# Mutations in a nanobody designed against mitochondrial monothiol glutaredoxin-5

The starting design was a 122-residue nanobody (VHH) directed at a fungal mitochondrial monothiol glutaredoxin-5. All structures and binding effects were computed, not measured.

Target: MSRIFNLTKHAALRTGPFVRLQSRWLSDATKAAIEKEIKGNDVCVFMKGTPDEPMCGFSRATVTILTVQGVRNFKGVNVLEDPDLRSGIKEYSQWPTIPQVYVKGEFVGGCDIMLNMHKSGELESLLVKEGLIEPMTEASAADESTTGDKKGSS

Starting design: QVQLQESGGGLVQAGGSLRLSCAASGTIRNADMAGWYRQAPGKERELVAGIFSSGILIYADSVKGRFTISRDNAKNTVYLQMNSLKPEDTAVYYCAVYFITRGRPVTVYNYWGQGTQVTVSS

Modelled complex:
Amino acid sequence: MSRIFNLTKHAALRTGPFVRLQSRWLSDATKAAIEKEIKGNDVCVFMKGTPDEPMCGFSRATVTILTVQGVRNFKGVNVLEDPDLRSGIKEYSQWPTIPQVYVKGEFVGGCDIMLNMHKSGELESLLVKEGLIEPMTEASAADESTTGDKKGSS
Amino acid sequence: QVQLQESGGGLVQAGGSLRLSCAASGTIRNADMAGWYRQAPGKERELVAGIFSSGILIYADSVKGRFTISRDNAKNTVYLQMNSLKPEDTAVYYCAVYFITRGRPVTVYNYWGQGTQVTVSS
């Protein structure tokens, strides 16, 4: 849920302060800028720095994972240049940290989640399902097992 | 559905220590992240410390080396050890947990405690 309503529902019987994201109205301009980026790019990463010059280890690791998976044309958006964007993307996704990865307009996660999905194969499955990379060939594995030929072992 | 309750706040002199606890009514073993936030009067809420499901830890620069986050999955509890406290650490501290569901759409659910007051006197 991208709205504060989520917390209100879960705290209906509580009298304490409702800890809401500081929704000084995620401005219409900031929201529109975010949506333009995530809808205009199949893979979009809100990060510290740029893909060529990541400015934190988590952003660099995220770029590396996408590169290793074969995503050639992902958009990196440097949030350090725009404080409204930096706070706004956290409000938009309801995820509290940078970097943030979007695939086909849908939030996927930050660095930790990208690492887990990469290790488990879920990231490859997602990217293949969305048509963004080619699957690792089952035919190549089968060909190796059926032919017995010594191939490409360098 | 998770209910969180913070405890361990109070009044302490500068240089002192406090340990905050965040007890969960449901399992937080599967949380994608758990964290501690703080909010001083008139200021925006800020993430103080977080622990991801991978075990990766993050800290705000202002608390690095002084605060330590940890999690005990058997007790369904998240802790924040706060050492070398400063008057600037005075705030209401909130525990939060985050879950990502991978349906269509992908949704982030977050759950929050009511907060516990920490006051550091000079």
């Amino acid at each position: 849920m991208s709205r504060i309503f989520n917390l209100t529902k879960h705290a209906a019987l509580r009298t304490g302060p409702f800890v809401r994201l500081q929704s000084r109205w995620l401005s219409d301009a900031t929201k529109a800028a975010i949506e333009k980026e995530i809808k205009g790019n199949d893979v979009c990463v809100f990060m510290k720095g740029t893909p060529d010059e990541p400015m934190c280890g988590f952003s660099r690791a995220t770029v590396t994972i996408l590169t290793v998976q074969g995503v050639r044309n992902f958009k990196g958006v440097n949030v350090l240049e725009d404080p409204d964007l930096r706070s706004g993307i956290k409000e938009y996704s309801q995820w509290p940290t940078i970097p943030q990865v979007y695939v086909k307009g849908e939030f996927v996660g930050g660095c930790d989640i990208m690492l887990n999905m990469h290790k488990s194969g879920e990231l490859e499955s997602l990217l293949v399902k969305e048509g963004l990379i080619e699957p690792m060939t089952e035919a190549s594995a089968a060909d190796e097992s059926t032919t017995g030929d010594k191939k490409g072992s360098s | 559905q998770v209910q969180l309750q913070e405890s361990g706040g109070g009044l302490v002199q500068a240089g002192g220590s406090l340990r905050l606890s965040c007890a969960a009514s449901g399992t937080i073993r599967n949380a994608d992240m758990a964290g501690w936030y703080r909010q001083a009067p008139g200021k925006e809420r800020e993430l103080v410390a977080g622990i991801f499901s991978s075990g990766i830890l993050i800290y705000a620069d202002s608390v690095k080396g002084r605060f330590t986050i940890s999690r005990d999955n058997a007790k369904n509890t998240v802790y924040l050890q706060m050492n070398s406290l400063k008057p600037e650490d005075t705030a209401v501290y909130y525990c939060a947990v985050y879950f990502i569901t991978r349906g269509r759409p992908v949704t982030v659910y977050n759950y929050w405690g009511q907060g516990t007051q920490v006051t550091v006197s000079s």

Residues are numbered sequentially along each chain, without an antibody numbering scheme. All three binder CDRs met the target's Trp95 loop, through Asp32, Met33, Phe52, Tyr98 and Ile100. CDR2 also covered target Phe58 and hydrogen-bonded to helical Asp112, while CDR3 reached the target strand from Glu106 to Val108. Each variant was built on and compared with the reference, the best design at that point.

## 1. Ile100Val

Binder Ile100, in CDR3, packed against target Trp95 and Ile113. With Ile100Val, predicted affinity was conserved, and the reference stayed unchanged. Valine kept both contacts, suggesting that the extra carbon of isoleucine was dispensable.

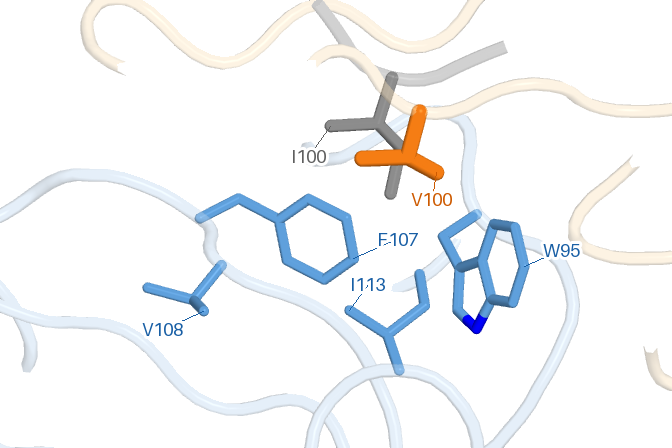
Ile100Val near target Trp95 and Ile113, with the old side chain gray, the new one orange and target residues blue. Here and below, any dashes link polar atoms that lie close in one sampled model; only those that persist from model to model count as bonds in the text.

## 2. Ser54Arg + Ile100Leu

Binder Ser54, in CDR2, hydrogen-bonded to target Asp112 through backbone and side chain; binder Ile100 touched target Trp95 and Ile113. The pair was predicted to be highly detrimental to binding. No reliable pose emerged. Arginine may have been too bulky, or leucine wrongly branched, but their effects could not be separated.

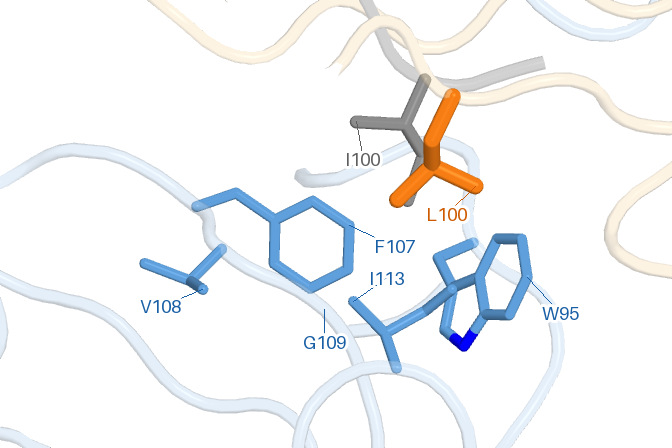
Ile100Leu near target Trp95, Phe107 and Ile113.

## 3. Asp32Gly + Arg104Glu

Binder Asp32, in CDR1, lay against target Trp95 and Ile113. Binder Arg104, in CDR3, formed a salt bridge with target Glu130, close to Lys129. This variant was predicted to bind more weakly than the reference. Its placement was uncertain; lost packing or repulsion from Glu130 could have contributed.

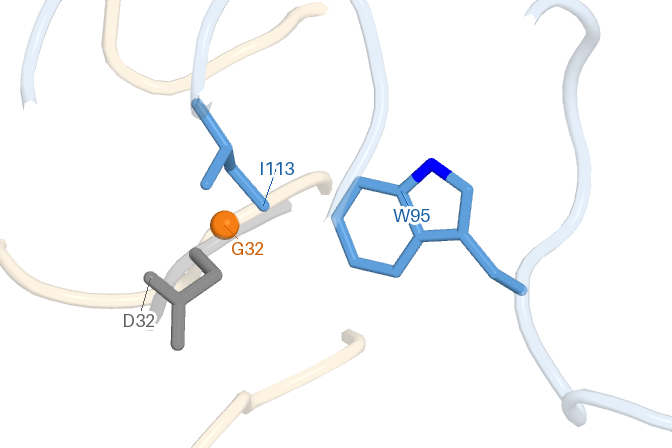
Asp32Gly near target Trp95 and Ile113.

## 4. Val106Thr

Binder Val106, in CDR3, only grazed target Glu106 and Phe107. The mutation was computed to be strongly affinity-enhancing and entered the reference. Thr106 made a backbone hydrogen bond to target Glu106. Threonine keeps valine's strand-favoring branched shape while adding a hydroxyl, which may have suited this polar strand edge.

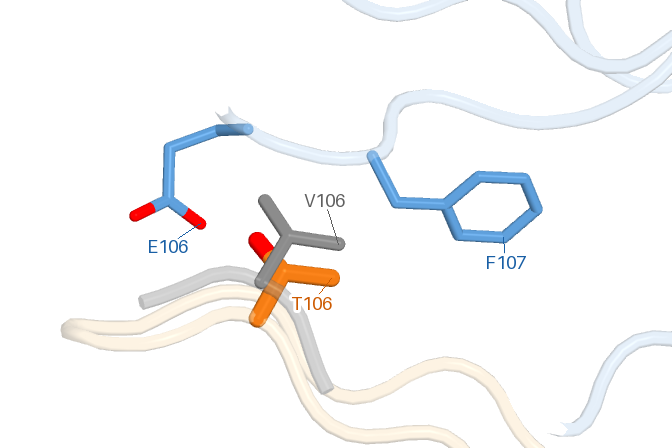
Val106Thr near target Glu106 and Phe107.

## 5. Asp32Glu + Tyr111Arg

Binder Asp32 touched target Trp95 and Ile113, whereas binder Tyr111, in CDR3, had no persistent target contact. The variant was modelled as a compromised binder. Glu32 kept Trp95 but lost Ile113 and approached target Asp112, suggesting charge repulsion. Arg111 made no lasting contact, though it may also have contributed.

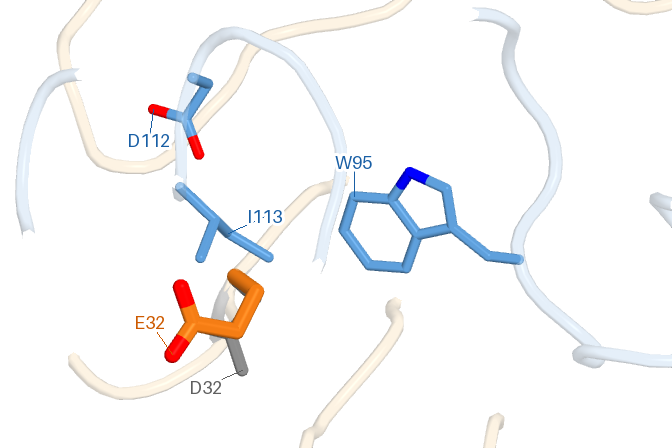
Asp32Glu near target Trp95, Asp112 and Ile113.

## 6. Tyr111His

Binder Tyr111, which lacked a stable target contact, was next mutated alone. The prediction pointed to a loss in affinity. His111 likewise stayed off the target, but the pose shifted. Direct contacts did not explain the result; tyrosine may have supported the shape of CDR3.

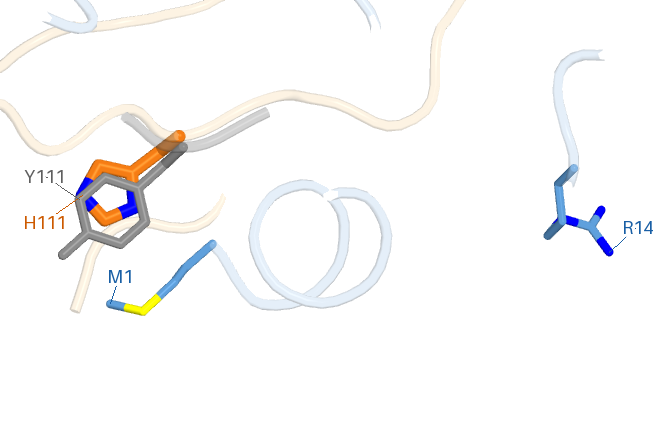
Tyr111His, shown with target Met1 and Arg14.

## 7. Ile100Asn

Binder Ile100 rested on target Trp95 and Ile113. With Ile100Asn, predicted affinity was severely compromised. In a shifted pose, Asn100 kept Ile113 but left Trp95 and hydrogen-bonded to the target Val108 backbone, a bond that binder Arg102 lost. New contacts from binder Thr106 and Val108 apparently did not offset placing a polar amide in a hydrophobic patch.

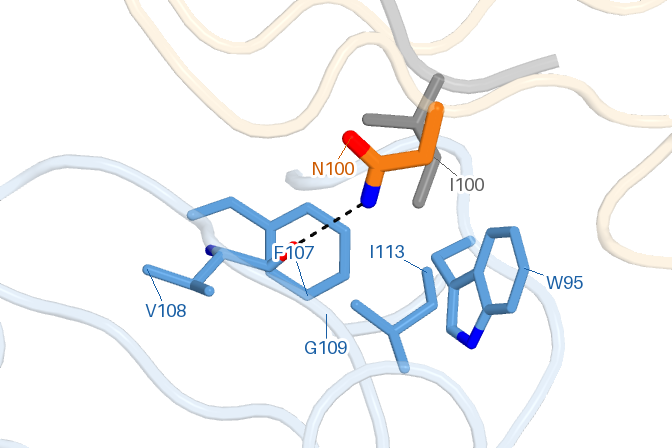
Ile100Asn near target Trp95, Val108 and Ile113.

## 8. Val108Phe + Asn110Leu

In CDR3, binder Val108 packed against target Gln94 and Phe107, while binder Asn110 now only brushed Gln94. The pair was predicted to be very detrimental to binding. The nanobody adopted a different pose, with Phe108 on target Trp95, Phe107 and Ile113, and Leu110 on Pro96. The added hydrophobic bulk probably did not fit the original arrangement.

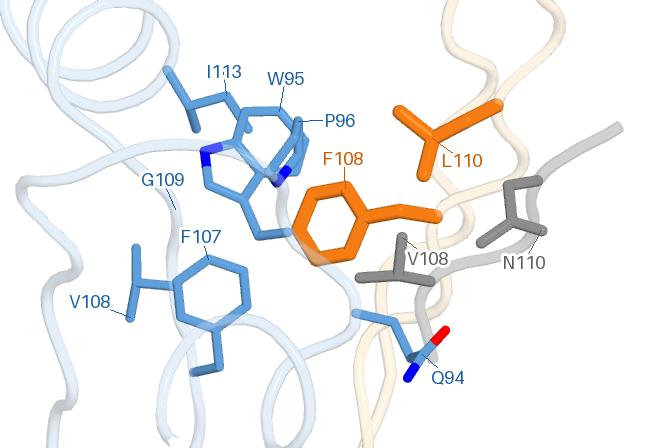
Val108Phe + Asn110Leu near target Gln94, Trp95, Pro96 and Phe107.

## 9. Val108Tyr

Binder Val108, against target Gln94 and Phe107, was then replaced alone. This variant was expected to bind far more weakly than the reference. It could not be placed with confidence. Together with the preceding variant, this suggested too little room for an aromatic ring.

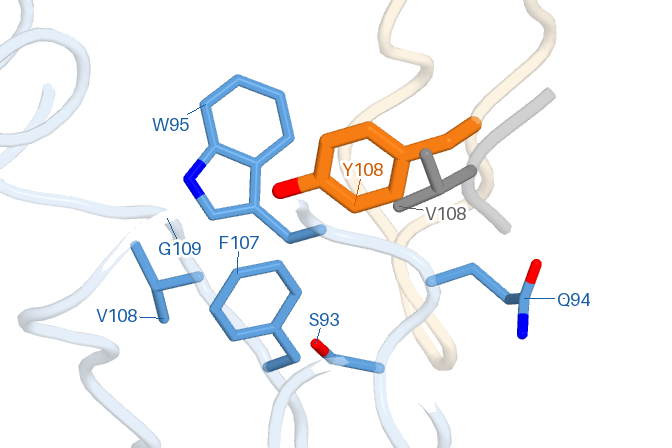
Val108Tyr near target Gln94, Trp95 and Phe107.

## 10. Ile56Asn

Binder Ile56, in CDR2, packed against target Phe58. The mutation was computed to be affinity-reducing. The pose shifted, and Asn56 hydrogen-bonded to target Asp112 instead. That bond seemingly did not repay the loss of nonpolar packing beside the ring.

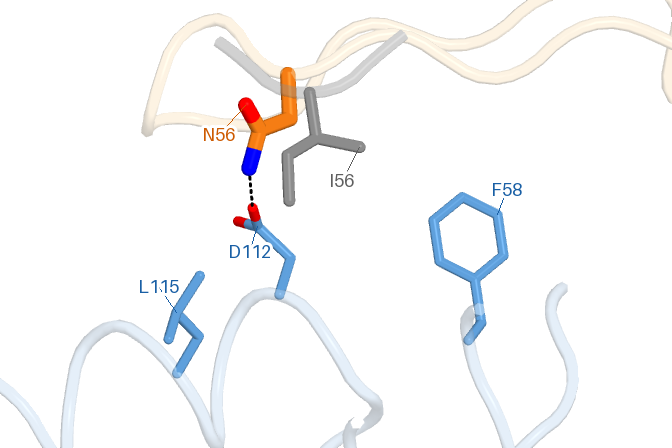
Ile56Asn near target Phe58 and Asp112.

## 11. Arg102Met

Binder Arg102, in CDR3, lay against target Val108 and hydrogen-bonded to its backbone. The variant was modelled as a greatly compromised binder. No dependable pose was found. Methionine offers a long side chain but no hydrogen-bond donor, so it may have left the loop unanchored.

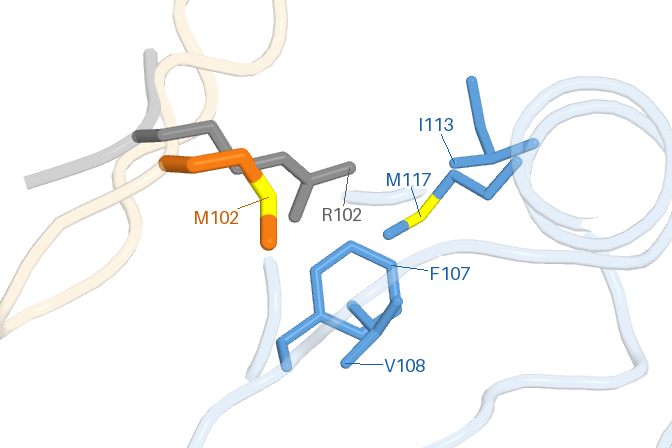
Arg102Met near target Phe107, Val108 and Met117.

## 12. Thr106Arg + Asn110His

Binder Thr106 made a backbone hydrogen bond to target Glu106, and binder Asn110 lightly touched target Gln94. The prediction indicated a loss in affinity. Arg106 bonded to the backbone of target Phe107 and Val108, and His110 to Gln94. Binder Arg102 exchanged its bond to target Val108 for a salt bridge with target Glu122. The new arginine may have displaced it, although neither mutation was tested alone.

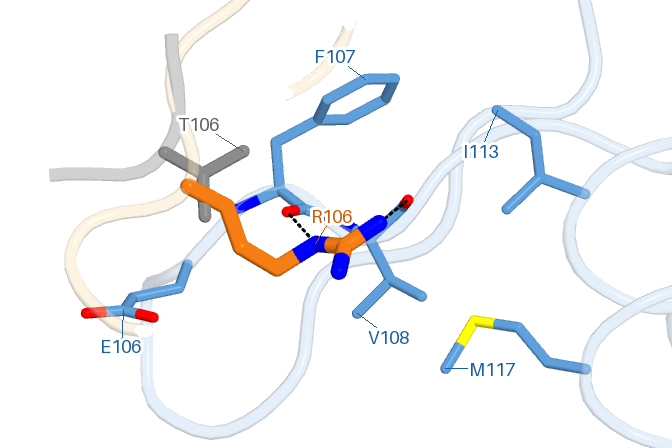
Thr106Arg near target Glu106, Phe107 and Val108.

## 13. Ile56Leu + Ile100Val

Binder Ile56 touched target Phe58, and binder Ile100 touched target Trp95 and Ile113. With both mutations, predicted affinity improved, and both were carried forward. Val100 kept its contacts, Leu56 packed against target Asp112, and binder Phe52 gained contact with Phe58. Ile100Val had been neutral alone, hinting at CDR2 repacking as the cause, but that test used an earlier reference.

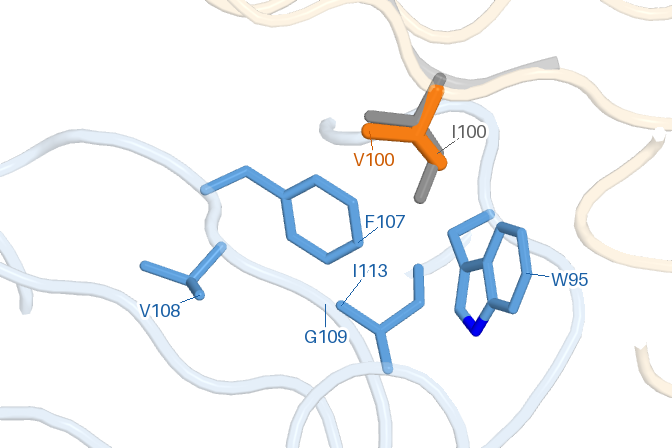
Ile100Val near target Trp95, Phe107 and Ile113.

## 14. Asp32Asn + Tyr98Arg

Binder Asp32 contacted target Trp95 and Ile113, and binder Tyr98, in CDR3, lay against target Trp95 and Pro96. The pair was predicted to be strongly detrimental to binding. No trustworthy pose resulted. A flexible, charged arginine may have replaced the ring poorly, though Asn32 could also have been responsible.

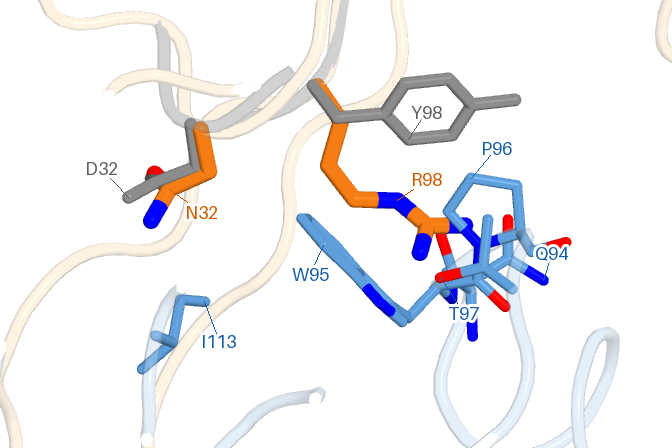
Asp32Asn + Tyr98Arg laid onto the reference's pose, near target Trp95, Pro96 and Ile113.

## 15. Ser53Thr + Tyr98His

In this reference, binder Ser53 of CDR2 hydrogen-bonded to target Asp112 and Asn116; binder Tyr98 touched target Trp95 and Pro96. The variant was predicted to bind more strongly and became the reference. Thr53 made a backbone hydrogen bond to Asp112, His98 kept both contacts, and binder Asn110 bonded to the target Gln94 backbone. The smaller ring may have allowed a closer approach, but the gain belonged to the pair.

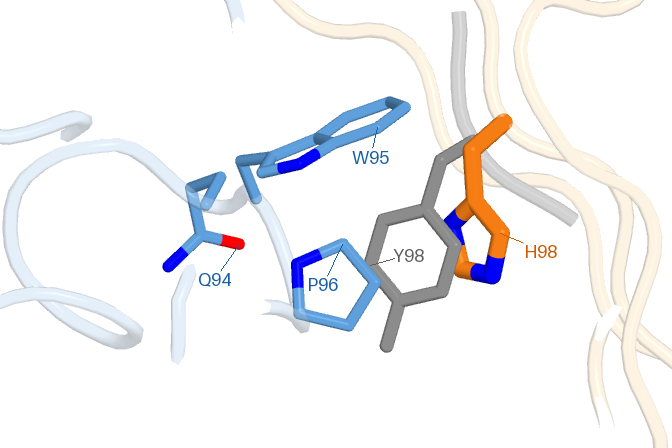
Tyr98His near target Gln94, Trp95 and Pro96.

## 16. Thr106Gln

Binder Thr106 held its backbone hydrogen bond to target Glu106. The mutation was computed to be sharply affinity-reducing. Gln106 merely skimmed the target strand, and binder Ser54 lost its backbone bond to target Asp112. Polarity alone thus seemed insufficient without threonine's short, branched shape.

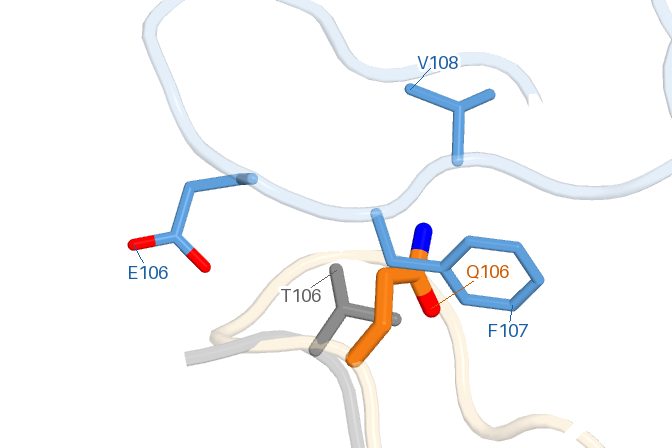
Thr106Gln near target Glu106, Phe107 and Val108.

## 17. Asp32Glu + Leu56Ile

Binder Asp32 touched target Trp95 and Ile113; binder Leu56 now only skirted target Phe58 and Asp112. The variant was modelled as a much poorer binder. Glu32 kept its packing but again neared Asp112, and Ile56 returned to Phe58. Binder Met33 lost contact with Trp95, Phe52 with Phe58, and Thr53 its backbone bond to Asp112. Repulsion and reversed CDR2 packing could both have contributed.

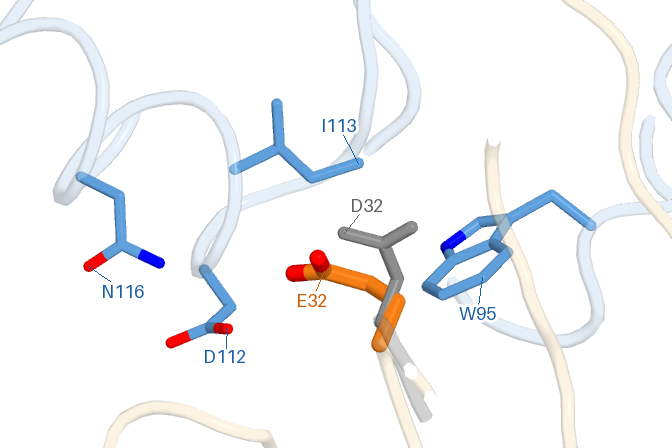
Asp32Glu near target Trp95, Asp112 and Ile113.

## The final design and the target's preferences

The best design was variant 15, carrying Ser53Thr + Ile56Leu + Tyr98His + Ile100Val + Val106Thr. It had a confidently modelled interface and was predicted to bind far better than the start.

Final design: QVQLQESGGGLVQAGGSLRLSCAASGTIRNADMAGWYRQAPGKERELVAGIFTSGLLIYADSVKGRFTISRDNAKNTVYLQMNSLKPEDTAVYYCAVHFVTRGRPTTVYNYWGQGTQVTVSS

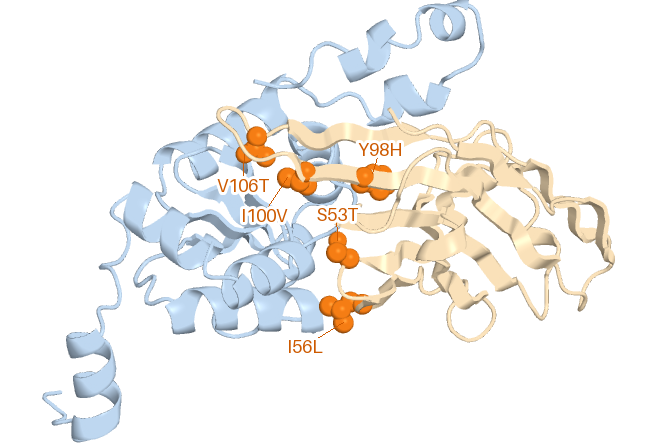
The final complex, with the target pale blue, the binder pale orange and side chains that differ from the start as orange spheres.

The predictions favored close packing around target Trp95, Pro96, Phe107 and Ile113. This came from binder Asp32 and Met33, a ring at 98, and compact branched hydrophobes at 100 and 108. Target Phe58 was covered by binder Phe52 and Ile58, with nonpolar leucine nearby at 56. Hydrogen bonds ran from small binder residues Thr53 and Ser54 to target Asp112, from binder Thr106 to target Glu106, and from binder Asn110 to target Gln94. The models also favored keeping binder Arg102 and Tyr111, although neither was among the final design's main contacts.

The predictions disfavored asparagine at binder positions 56 and 100, aromatic bulk at 108, and long side chains at 106. Glutamate at 32, near target Asp112, also appeared unfavorable, though it was tested only in pairs. New hydrogen bonds generally brought no predicted gain when they displaced existing packing or backbone bonds.